# Designing a minibinder for acyl carrier protein

The target is acyl carrier protein from Pseudomonas.

Target sequence: MLTQTCPTFSAGELSRWLATRIADYVNLPLDAIEPDVPLSEYGLDSVYALTLVGEVGTHLGMAVDPTVIWDFPTLRTLAQALASNAGSC

Starting binder sequence: MSFEEFAEEKVEKIAEYATSEKGQEILELFEKFIEKVQKKLEEEPGKAEKFYKILIPGLDLLFEMILDAIKDGDEEAKEKAIKILRKMAAQ

This is the structural model for those sequences.
């Protein structure tokens, strides 16, 4: 009863998943994706950024504001923002 | 549906509501981003279908934000849409 809320993802879980997707998009090894580097520095252009937003929405099972990646442009901040949205349910 | 057909449908829908100066700017910026997507799809033709399928959910989210801003959004919502579309066109 007390746990009958929508599914949640921790910031850590989201960060690991996002890193795998970003590394794949930009063709880098996973360990090259650092939490405080702006994602545009890895060559993540706006088309791939939008693609990532769409995958996030599918992964979380919820509508995601498409501006989130531009408002929170590092792996750490993006993961924290997404975890906050999922947790608010 | 091809990307061109998808894009034409979305452009036409946005254009239906783009009656203001900010609405026209939003339409213009969306069209610029669509051109960028088409160029990227042409750069990797062997992977275009797979890449397009992954992109569709993101395009739908963007389109819904734009449509909401144009139809029912206040000026802040329209300006937010303009700001992000400018970044997307430049990036």
């Amino acid at each position: 009863m007390l746990t009958q809320t929508c599914p949640t993802f921790s910031a850590g879980e989201l960060s690991r998943w996002l890193a795998t997707r970003i590394a794949d998009y930009v063709n880098l090894p996973l360990d090259a994706i650092e939490p405080d580097v702006p994602l545009s520095e890895y060559g993540l252009d706006s088309v791939y950024a939008l693609t990532l937003v769409g995958e996030v929405g599918t992964h979380l099972g919820m509508a995601v504001d498409p501006t989130v990646i531009w408002d929170f442009p590092t792996l750490r901040t993006l993961a924290q923002a997404l975890a906050s949205n999922a947790g608010s349910c | 549906m091809s990307f061109e057909e998808f894009a034409e449908e979305k452009v036409e829908k946005i254009a239906e509501y783009a009656t203001s100066e900010k609405g026209q700017e939003i339409l213009e910026l969306f069209e610029k981003f669509i051109e960028k997507v088409q160029k990227k799809l042409e750069e990797e033709p062997g992977k275009a279908e797979k890449f397009y399928k992954i992109l569709i959910p993101g395009l739908d989210l963007l389109f819904e934000m734009i449509l909401d801003a144009i139809k029912d959004g206040d000026e802040e919502a329209k300006e937010k849409a303009i700001k992000i579309l400018r970044k997307m066109a430049a990036q």

Every structure and binding outcome here is computed rather than measured.

## Candidate 1: Phe33Tyr + Phe51Tyr

Phe33Tyr + Phe51Tyr yields a binder predicted to grip the target about as firmly as the starting design. Binder Tyr33 keeps its packing against target Ser46, Val47 and Leu50 and adds a hydrogen bond to the Ser46 backbone. Binder Tyr51 leaves target Val47, meets Tyr25 and hydrogen-bonds to Asp24. The new bonds may only repay the cost of taking the hydroxyls out of water. The starting design remains the running best.

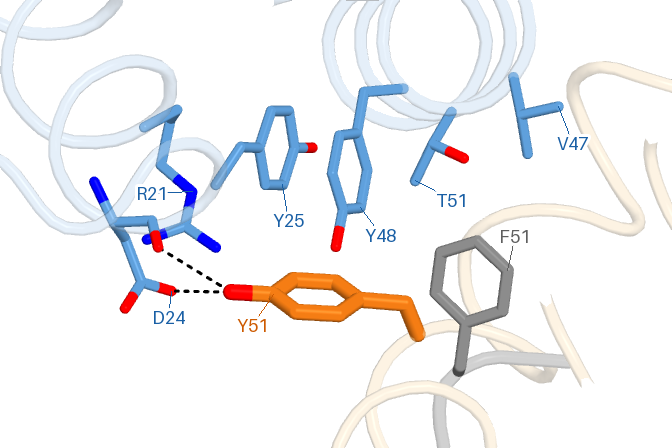
Phe51Tyr near target Asp24, Tyr25, Val47 and Tyr48, with the old side chain gray, the new one orange and target residues blue. The close-ups each come from a single predicted structure, whose polar contacts are dashed; the text goes by what most predictions agree on, which may be fewer bonds.

## Candidate 2: Leu61Pro

The Leu61Pro mutant looks like a step backward in predicted binding. Leu61, in binder helix 3, rests against target Val53 and Pro66, whereas proline makes no lasting contact. Losing this hydrophobic packing is a likely cause, and proline may also distort the helix here.

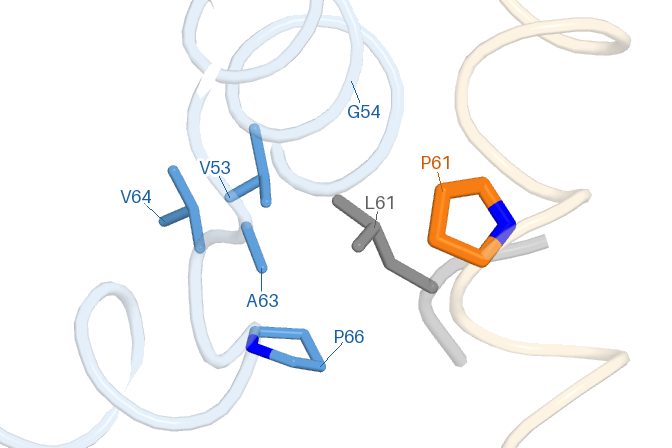
Leu61Pro near target Val53 and Pro66.

## Candidate 3: Phe33Met + Leu61Met

With Phe33Met + Leu61Met, predicted affinity falls. In binder helix 2, Met33 gives up the ring's contacts with target Ser46, Val47 and Leu50. Binder Met61 touches target Gly54 instead of Val53 and Pro66. Methionine is hydrophobic too, so shape probably matters at one or both sites.

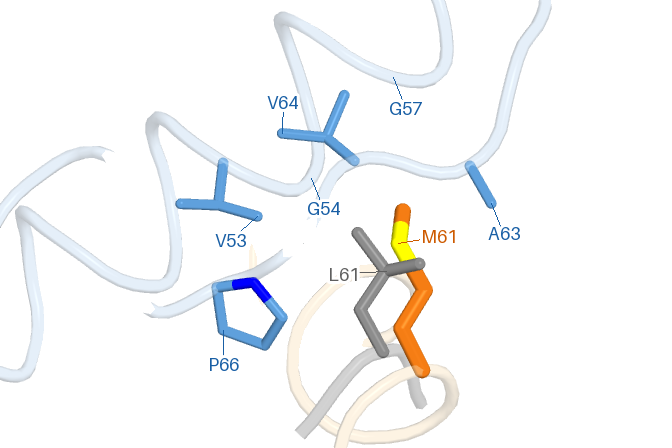
Leu61Met near target Val53, Gly54 and Pro66.

## Candidate 4: Leu59Lys + Ile84Glu

Leu59Lys + Ile84Glu is a large loss for predicted binding, and the binder can no longer be placed reliably. Binder Leu59 ordinarily meets target Leu50, while Ile84, in binder helix 4, lies against target Thr67 and Trp70. Burying charges on these largely nonpolar surfaces is probably costly, though either mutation could dominate.

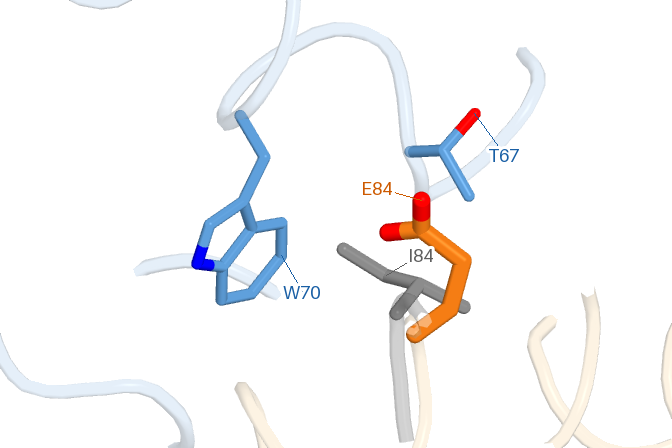
Ile84Glu near target Thr67 and Trp70.

## Candidate 5: Glu44Gly + Leu55Asp

Glu44Gly + Leu55Asp is predicted to make the binder far inferior to the running best, with no dependable bound arrangement. Glu44, in a binder loop, only grazes target Tyr48, but binder Leu55 covers target Val47, Leu50 and Thr51. A carboxylate on that patch is the likelier culprit, although the pair does not isolate it.

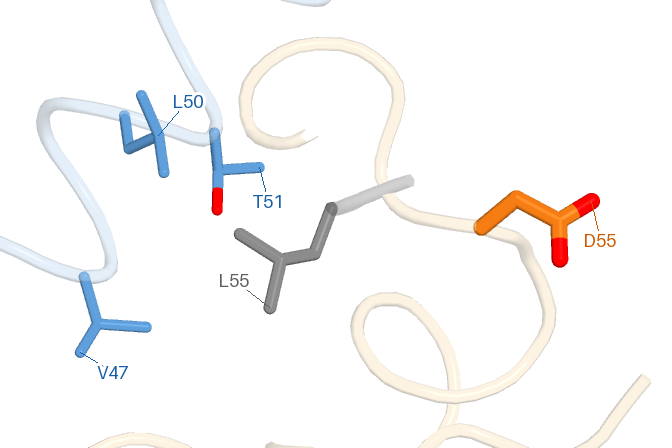
Leu55Asp, laid onto the earlier design's pose, near target Val47, Leu50 and Thr51.

## Candidate 6: Val37Thr + Gln91Lys

Val37Thr + Gln91Lys seems to diminish modelled affinity. Binder Thr37 touches target Val47 as valine does. The binder's terminal Gln91, however, packs against target Asp45 and Ser46 and hydrogen-bonds to Trp70 and the Leu44 backbone, and lysine keeps none of this. That loss may explain the result, though added polarity at position 37 could contribute.

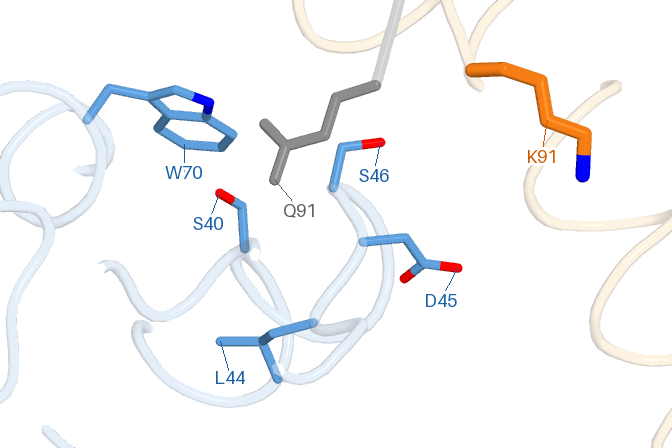
Gln91Lys near target Leu44, Asp45, Ser46 and Trp70.

## Candidate 7: Thr19Lys

Thr19Lys yields a binder expected to hold the target about as firmly as the running best. Neither residue at this binder loop position makes a lasting target contact, which fits the neutral result. The mutation is not kept.

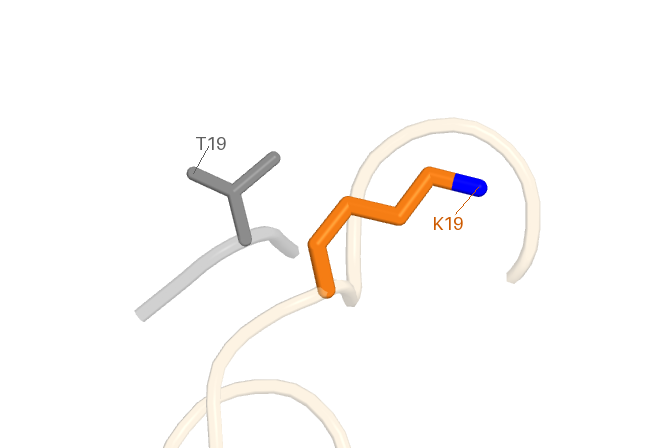
Thr19Lys, with no target residue close enough to draw.

## Candidate 8: Phe33Asp + Met65Ser

The Phe33Asp + Met65Ser mutant looks like a long step backward in the prediction, which finds no convincing complex. The binder loses both the ring that covers target Ser46, Val47 and Leu50 and the methionine that meets target Pro66. Short polar side chains presumably cannot replace that hydrophobic surface.

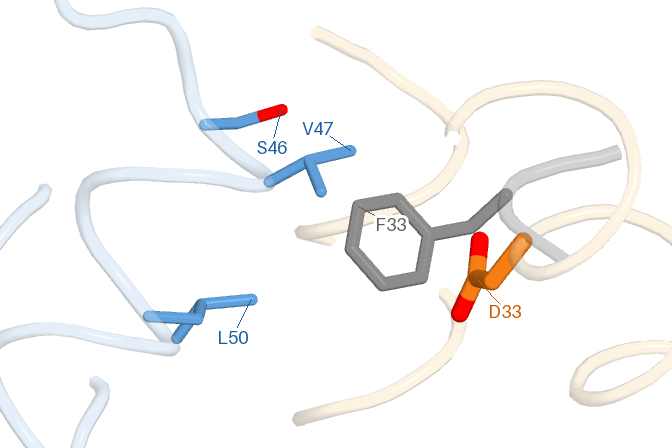
Phe33Asp near target Ser46, Val47 and Leu50.

## Candidate 9: Gln91Ile

With Gln91Ile, computed affinity falls. Binder Ile91 still touches target Asp45 and Ser46, but its side chain cannot hydrogen-bond to Trp70 or the Leu44 backbone. Binder Ile84 also loses target Trp70. Together with candidate 6, this suggests that glutamine's amide is useful in the starting design.

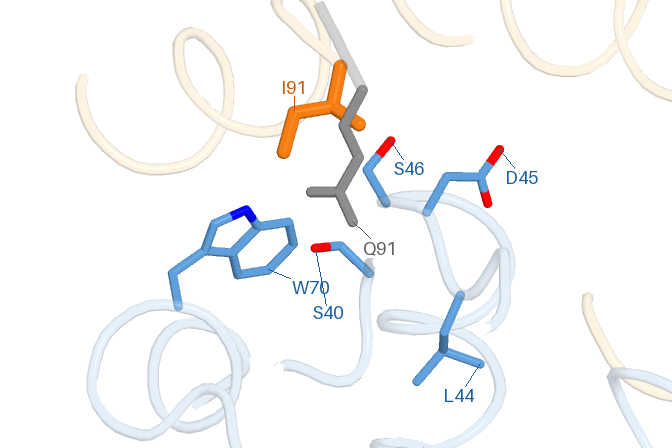
Gln91Ile near target Leu44, Asp45, Ser46 and Trp70.

## Candidate 10: Ile54Pro

Ile54Pro is a gain for predicted binding and becomes the running best. In binder helix 3, proline meets target Thr51 and Glu55 just as isoleucine does. Binder Pro57 gains target Thr58, while binder Leu61 loses target Val53. These contacts do not clearly explain the gain; proline may subtly change how the helix sits.

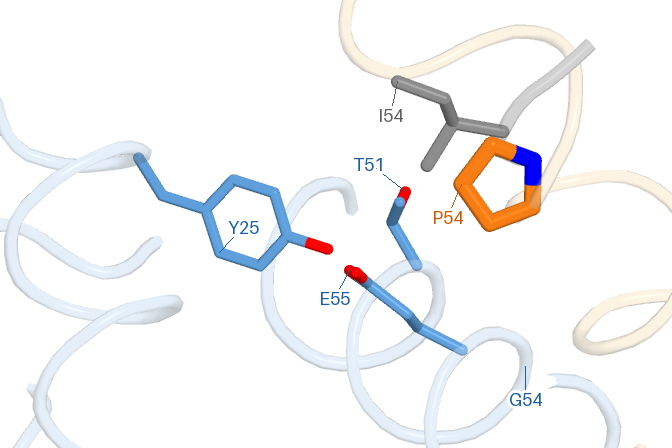
Ile54Pro near target Thr51 and Glu55.

## Candidate 11: Pro57Ala + Leu59Ile

In predicted binding, Pro57Ala + Leu59Ile makes the binder superior to the running best, and both mutations are carried forward. Binder position 57 exchanges target Thr58 for Gly54. Binder Ile59 only brushes target Leu50, and binder Leu55 loses it, so extra packing is an unlikely explanation. Removing a second proline from helix 3 may relieve strain, but neither mutation is tested alone.

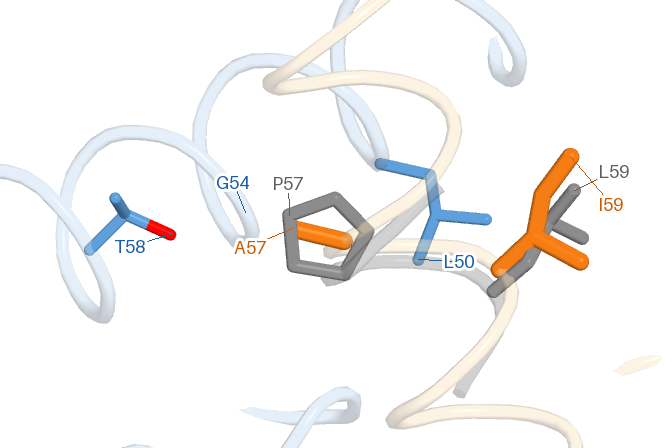
Pro57Ala + Leu59Ile near target Leu50, Gly54 and Thr58.

## Candidate 12: Gly58Phe + Leu61His

Gly58Phe + Leu61His seems to diminish predicted affinity sharply. Binder Gly58 scarcely meets the target, whereas Phe58 reaches target Leu50 and Pro66. Yet binder His61 loses target Pro66, and binder Phe33 loses target Ser46, Val47 and Leu50. The new ring may wedge the surfaces apart, and histidine may suit a nonpolar site poorly.

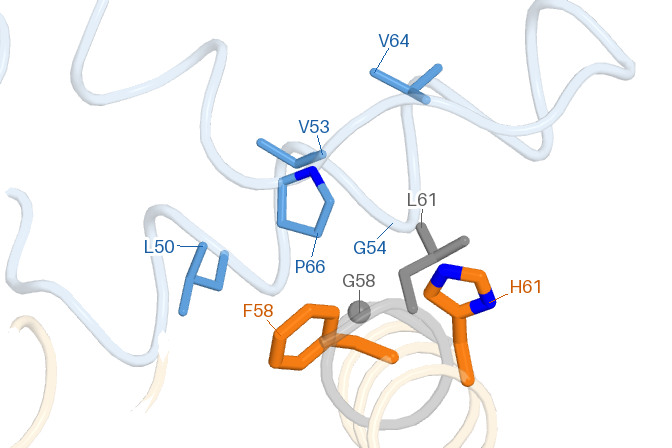
Gly58Phe + Leu61His near target Leu50, Gly54 and Pro66.

## Candidate 13: Lys47Arg + Lys50Glu

Lys47Arg + Lys50Glu yields a binder whose predicted grip roughly matches the running best. In binder helix 3, Arg47 keeps lysine's bond to the target Tyr25 backbone and adds hydrogen bonds to target Asn27, Tyr48 and the Asp24 backbone. Binder Glu50 replaces a salt bridge to target Asp24 with a like charge. The effects may cancel, or both may be small. Neither mutation is kept.

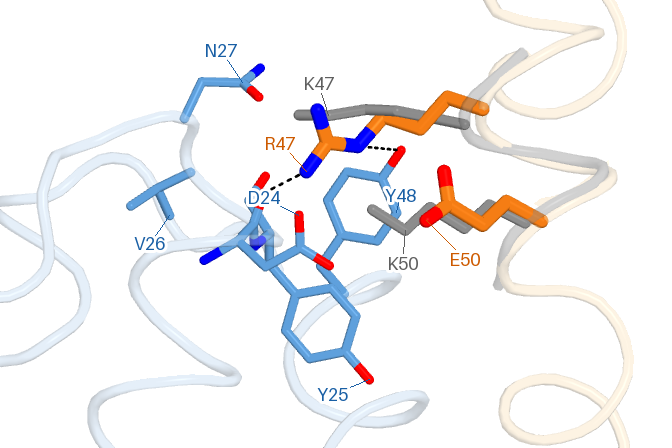
Lys47Arg + Lys50Glu near target Asp24, Tyr25, Asn27 and Tyr48.

## Candidate 14: Lys50Thr + Phe51Tyr

The Lys50Thr + Phe51Tyr mutant looks like a wash in the prediction and is set aside. Binder Thr50 gives up the salt bridge to target Asp24. Binder Tyr51 hydrogen-bonds to target Arg21 and Asp24 but leaves Tyr48. As in candidate 1, extra polar contacts here bring no evident net benefit.

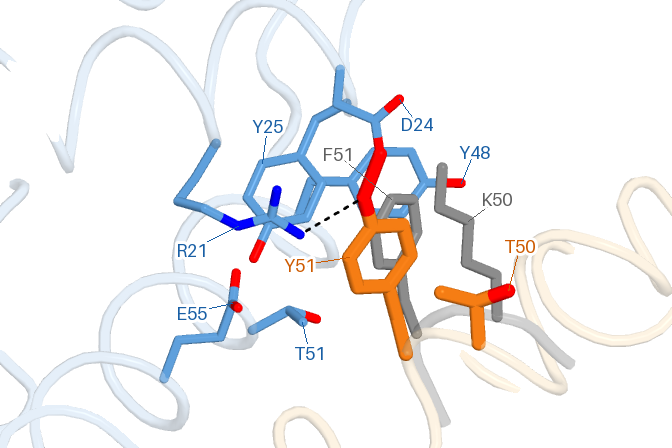
Lys50Thr + Phe51Tyr near target Arg21, Asp24, Tyr25 and Tyr48.

## Candidate 15: Ile84Leu + Met88Tyr

With Ile84Leu + Met88Tyr, predicted affinity rises, and the pair joins the running best. In binder helix 4, Leu84 keeps target Thr67 and trades Trp70 for Pro66. Binder Tyr88 retains methionine's contacts with target Ser46, Leu50 and Trp70, while also packing against Pro66 and hydrogen-bonding to its backbone. Binder Leu62 reaches that proline too. Enclosing it more fully may explain the gain, even though binder Gln91 loses its bond to target Trp70.

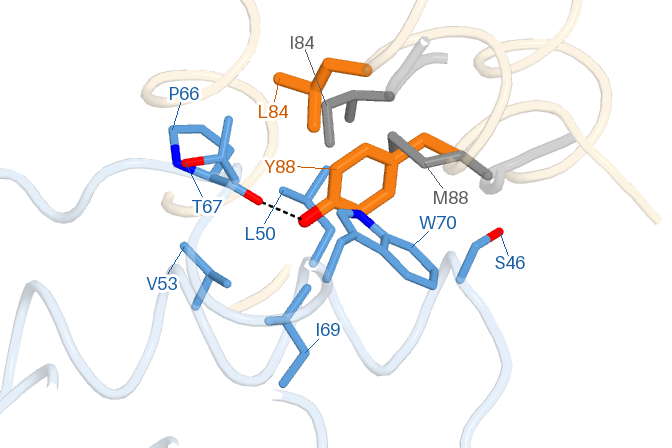
Ile84Leu + Met88Tyr near target Ser46, Leu50, Pro66, Thr67 and Trp70.

## Candidate 16: Pro54Asn + Tyr88His

Pro54Asn + Tyr88His is a loss for modelled binding. Binder Asn54 adds hydrogen bonds to target Tyr25 and Glu55, and binder His88 bonds to target Trp70. However, binder positions 88 and 62 both lose target Pro66. The added bonds apparently cannot offset the reduced packing, the removal of the binder's favorable Pro54, or both.

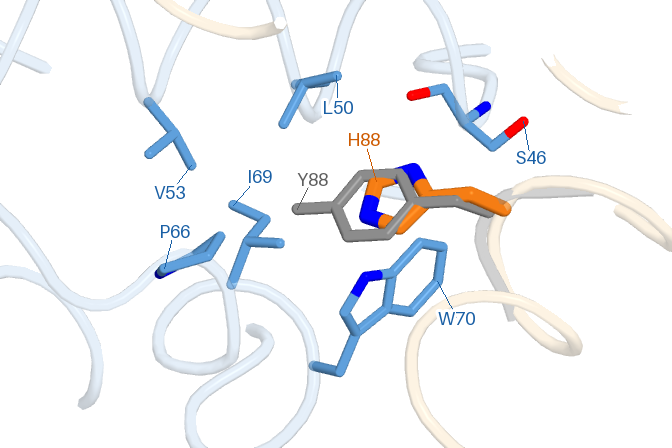
Tyr88His near target Ser46, Pro66 and Trp70.

## Candidate 17: Lys47Arg + Tyr88Met

Lys47Arg + Tyr88Met leaves predicted binding on par with the running best, which stays unchanged. Binder Met88 lacks tyrosine's contacts with target Pro66, while binder Arg47 adds a hydrogen bond to target Tyr48 and binder Leu84 picks up target Trp70. These gains may compensate, or Leu84 may account for much of the improvement in candidate 15.

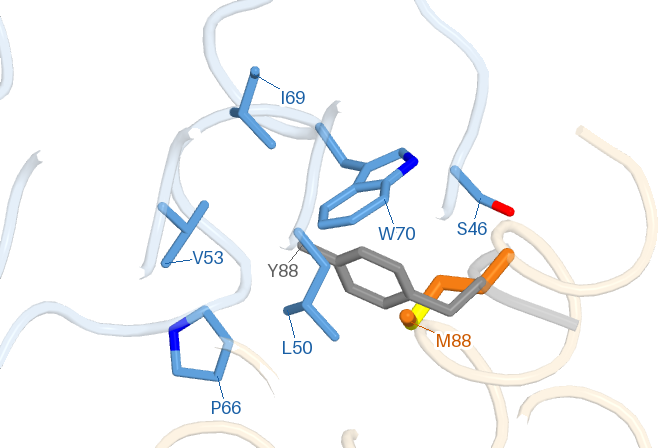
Tyr88Met near target Ser46, Leu50, Pro66 and Trp70.

## Candidate 18: Phe33Leu

Phe33Leu seems to diminish computed affinity. Binder Phe33 lies against target Val47 and Leu50, whereas leucine only skims Leu50. This single mutation suggests that hydrophobicity alone is insufficient and the ring's reach matters. That fits the earlier pairs, in which tyrosine is tolerated while methionine and aspartate accompany losses.

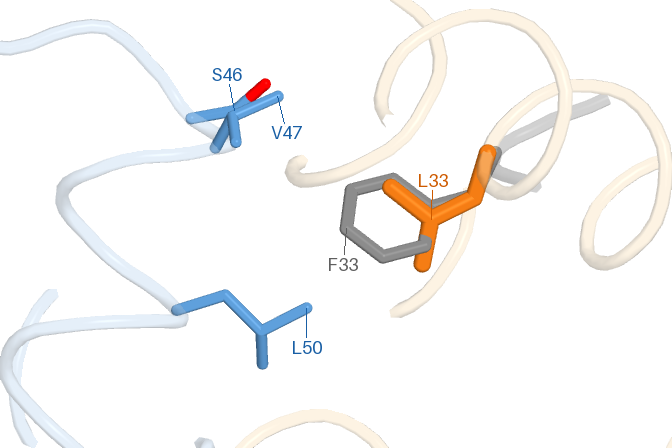
Phe33Leu near target Ser46, Val47 and Leu50.

## Candidate 19: Lys47Leu + Tyr88Phe

Lys47Leu + Tyr88Phe yields a binder predicted to grip about as firmly as the running best, and is not adopted. Binder Leu47 keeps target Tyr48 but loses the hydrogen bond to the Tyr25 backbone. Binder Phe88 preserves the ring's packing without bonding to the target Pro66 backbone. Neither hydrogen bond appears essential.

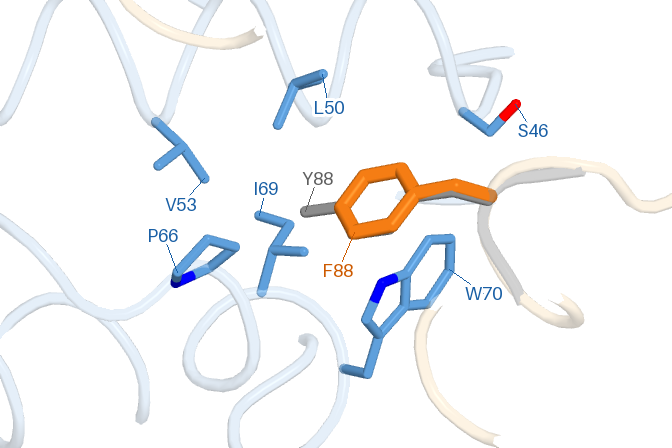
Tyr88Phe near target Ser46, Leu50, Pro66 and Trp70.

## The final design

The overall best is candidate 15, which carries Ile54Pro + Pro57Ala + Leu59Ile + Ile84Leu + Met88Tyr. Its predicted binding is far better than that of the starting design, and its interface is modelled with confidence.

Final binder sequence: MSFEEFAEEKVEKIAEYATSEKGQEILELFEKFIEKVQKKLEEEPGKAEKFYKPLIAGIDLLFEMILDAIKDGDEEAKEKAIKLLRKYAAQ

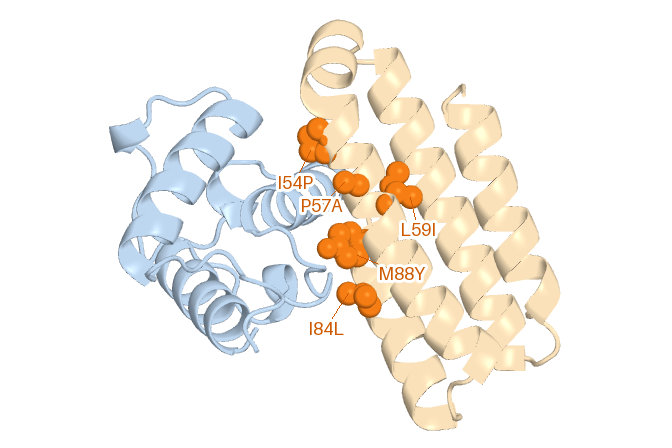
The final complex, with the target pale blue, the binder pale orange and side chains that differ from the start as orange spheres.

## What this target wants from a binder

The predictions favor well-fitted hydrophobic cover over target Val47, Leu50, Pro66 and Trp70. On the binder, that means an aromatic ring at 33, leucine at 61, and nonpolar support from Val37, Leu62 and Met65. Binder Leu84 works with tyrosine at 88, although candidates with phenylalanine or methionine there fare similarly.

Along target Thr51, Gly54 and Glu55, the favored binder combines Pro54, Leu55 and small residues at 57 and 58, with Ile59 alongside. Binder Lys40 pairs with target Asp45, though this is never tested by mutation. Binder positions 47, 50 and 51, facing target Asp24, Tyr25 and Tyr48, tolerate several substitutions without gaining from extra hydrogen bonds. Glutamine is preferred at binder position 91, at least in the starting design.

The predictions argue against proline at binder position 61 and against losing the ring at 33. The largest predicted losses come from paired mutations that put charge on the hydrophobic face, at 33, 55, 59 or 84, or that combine bulk at 58 with polarity at 61.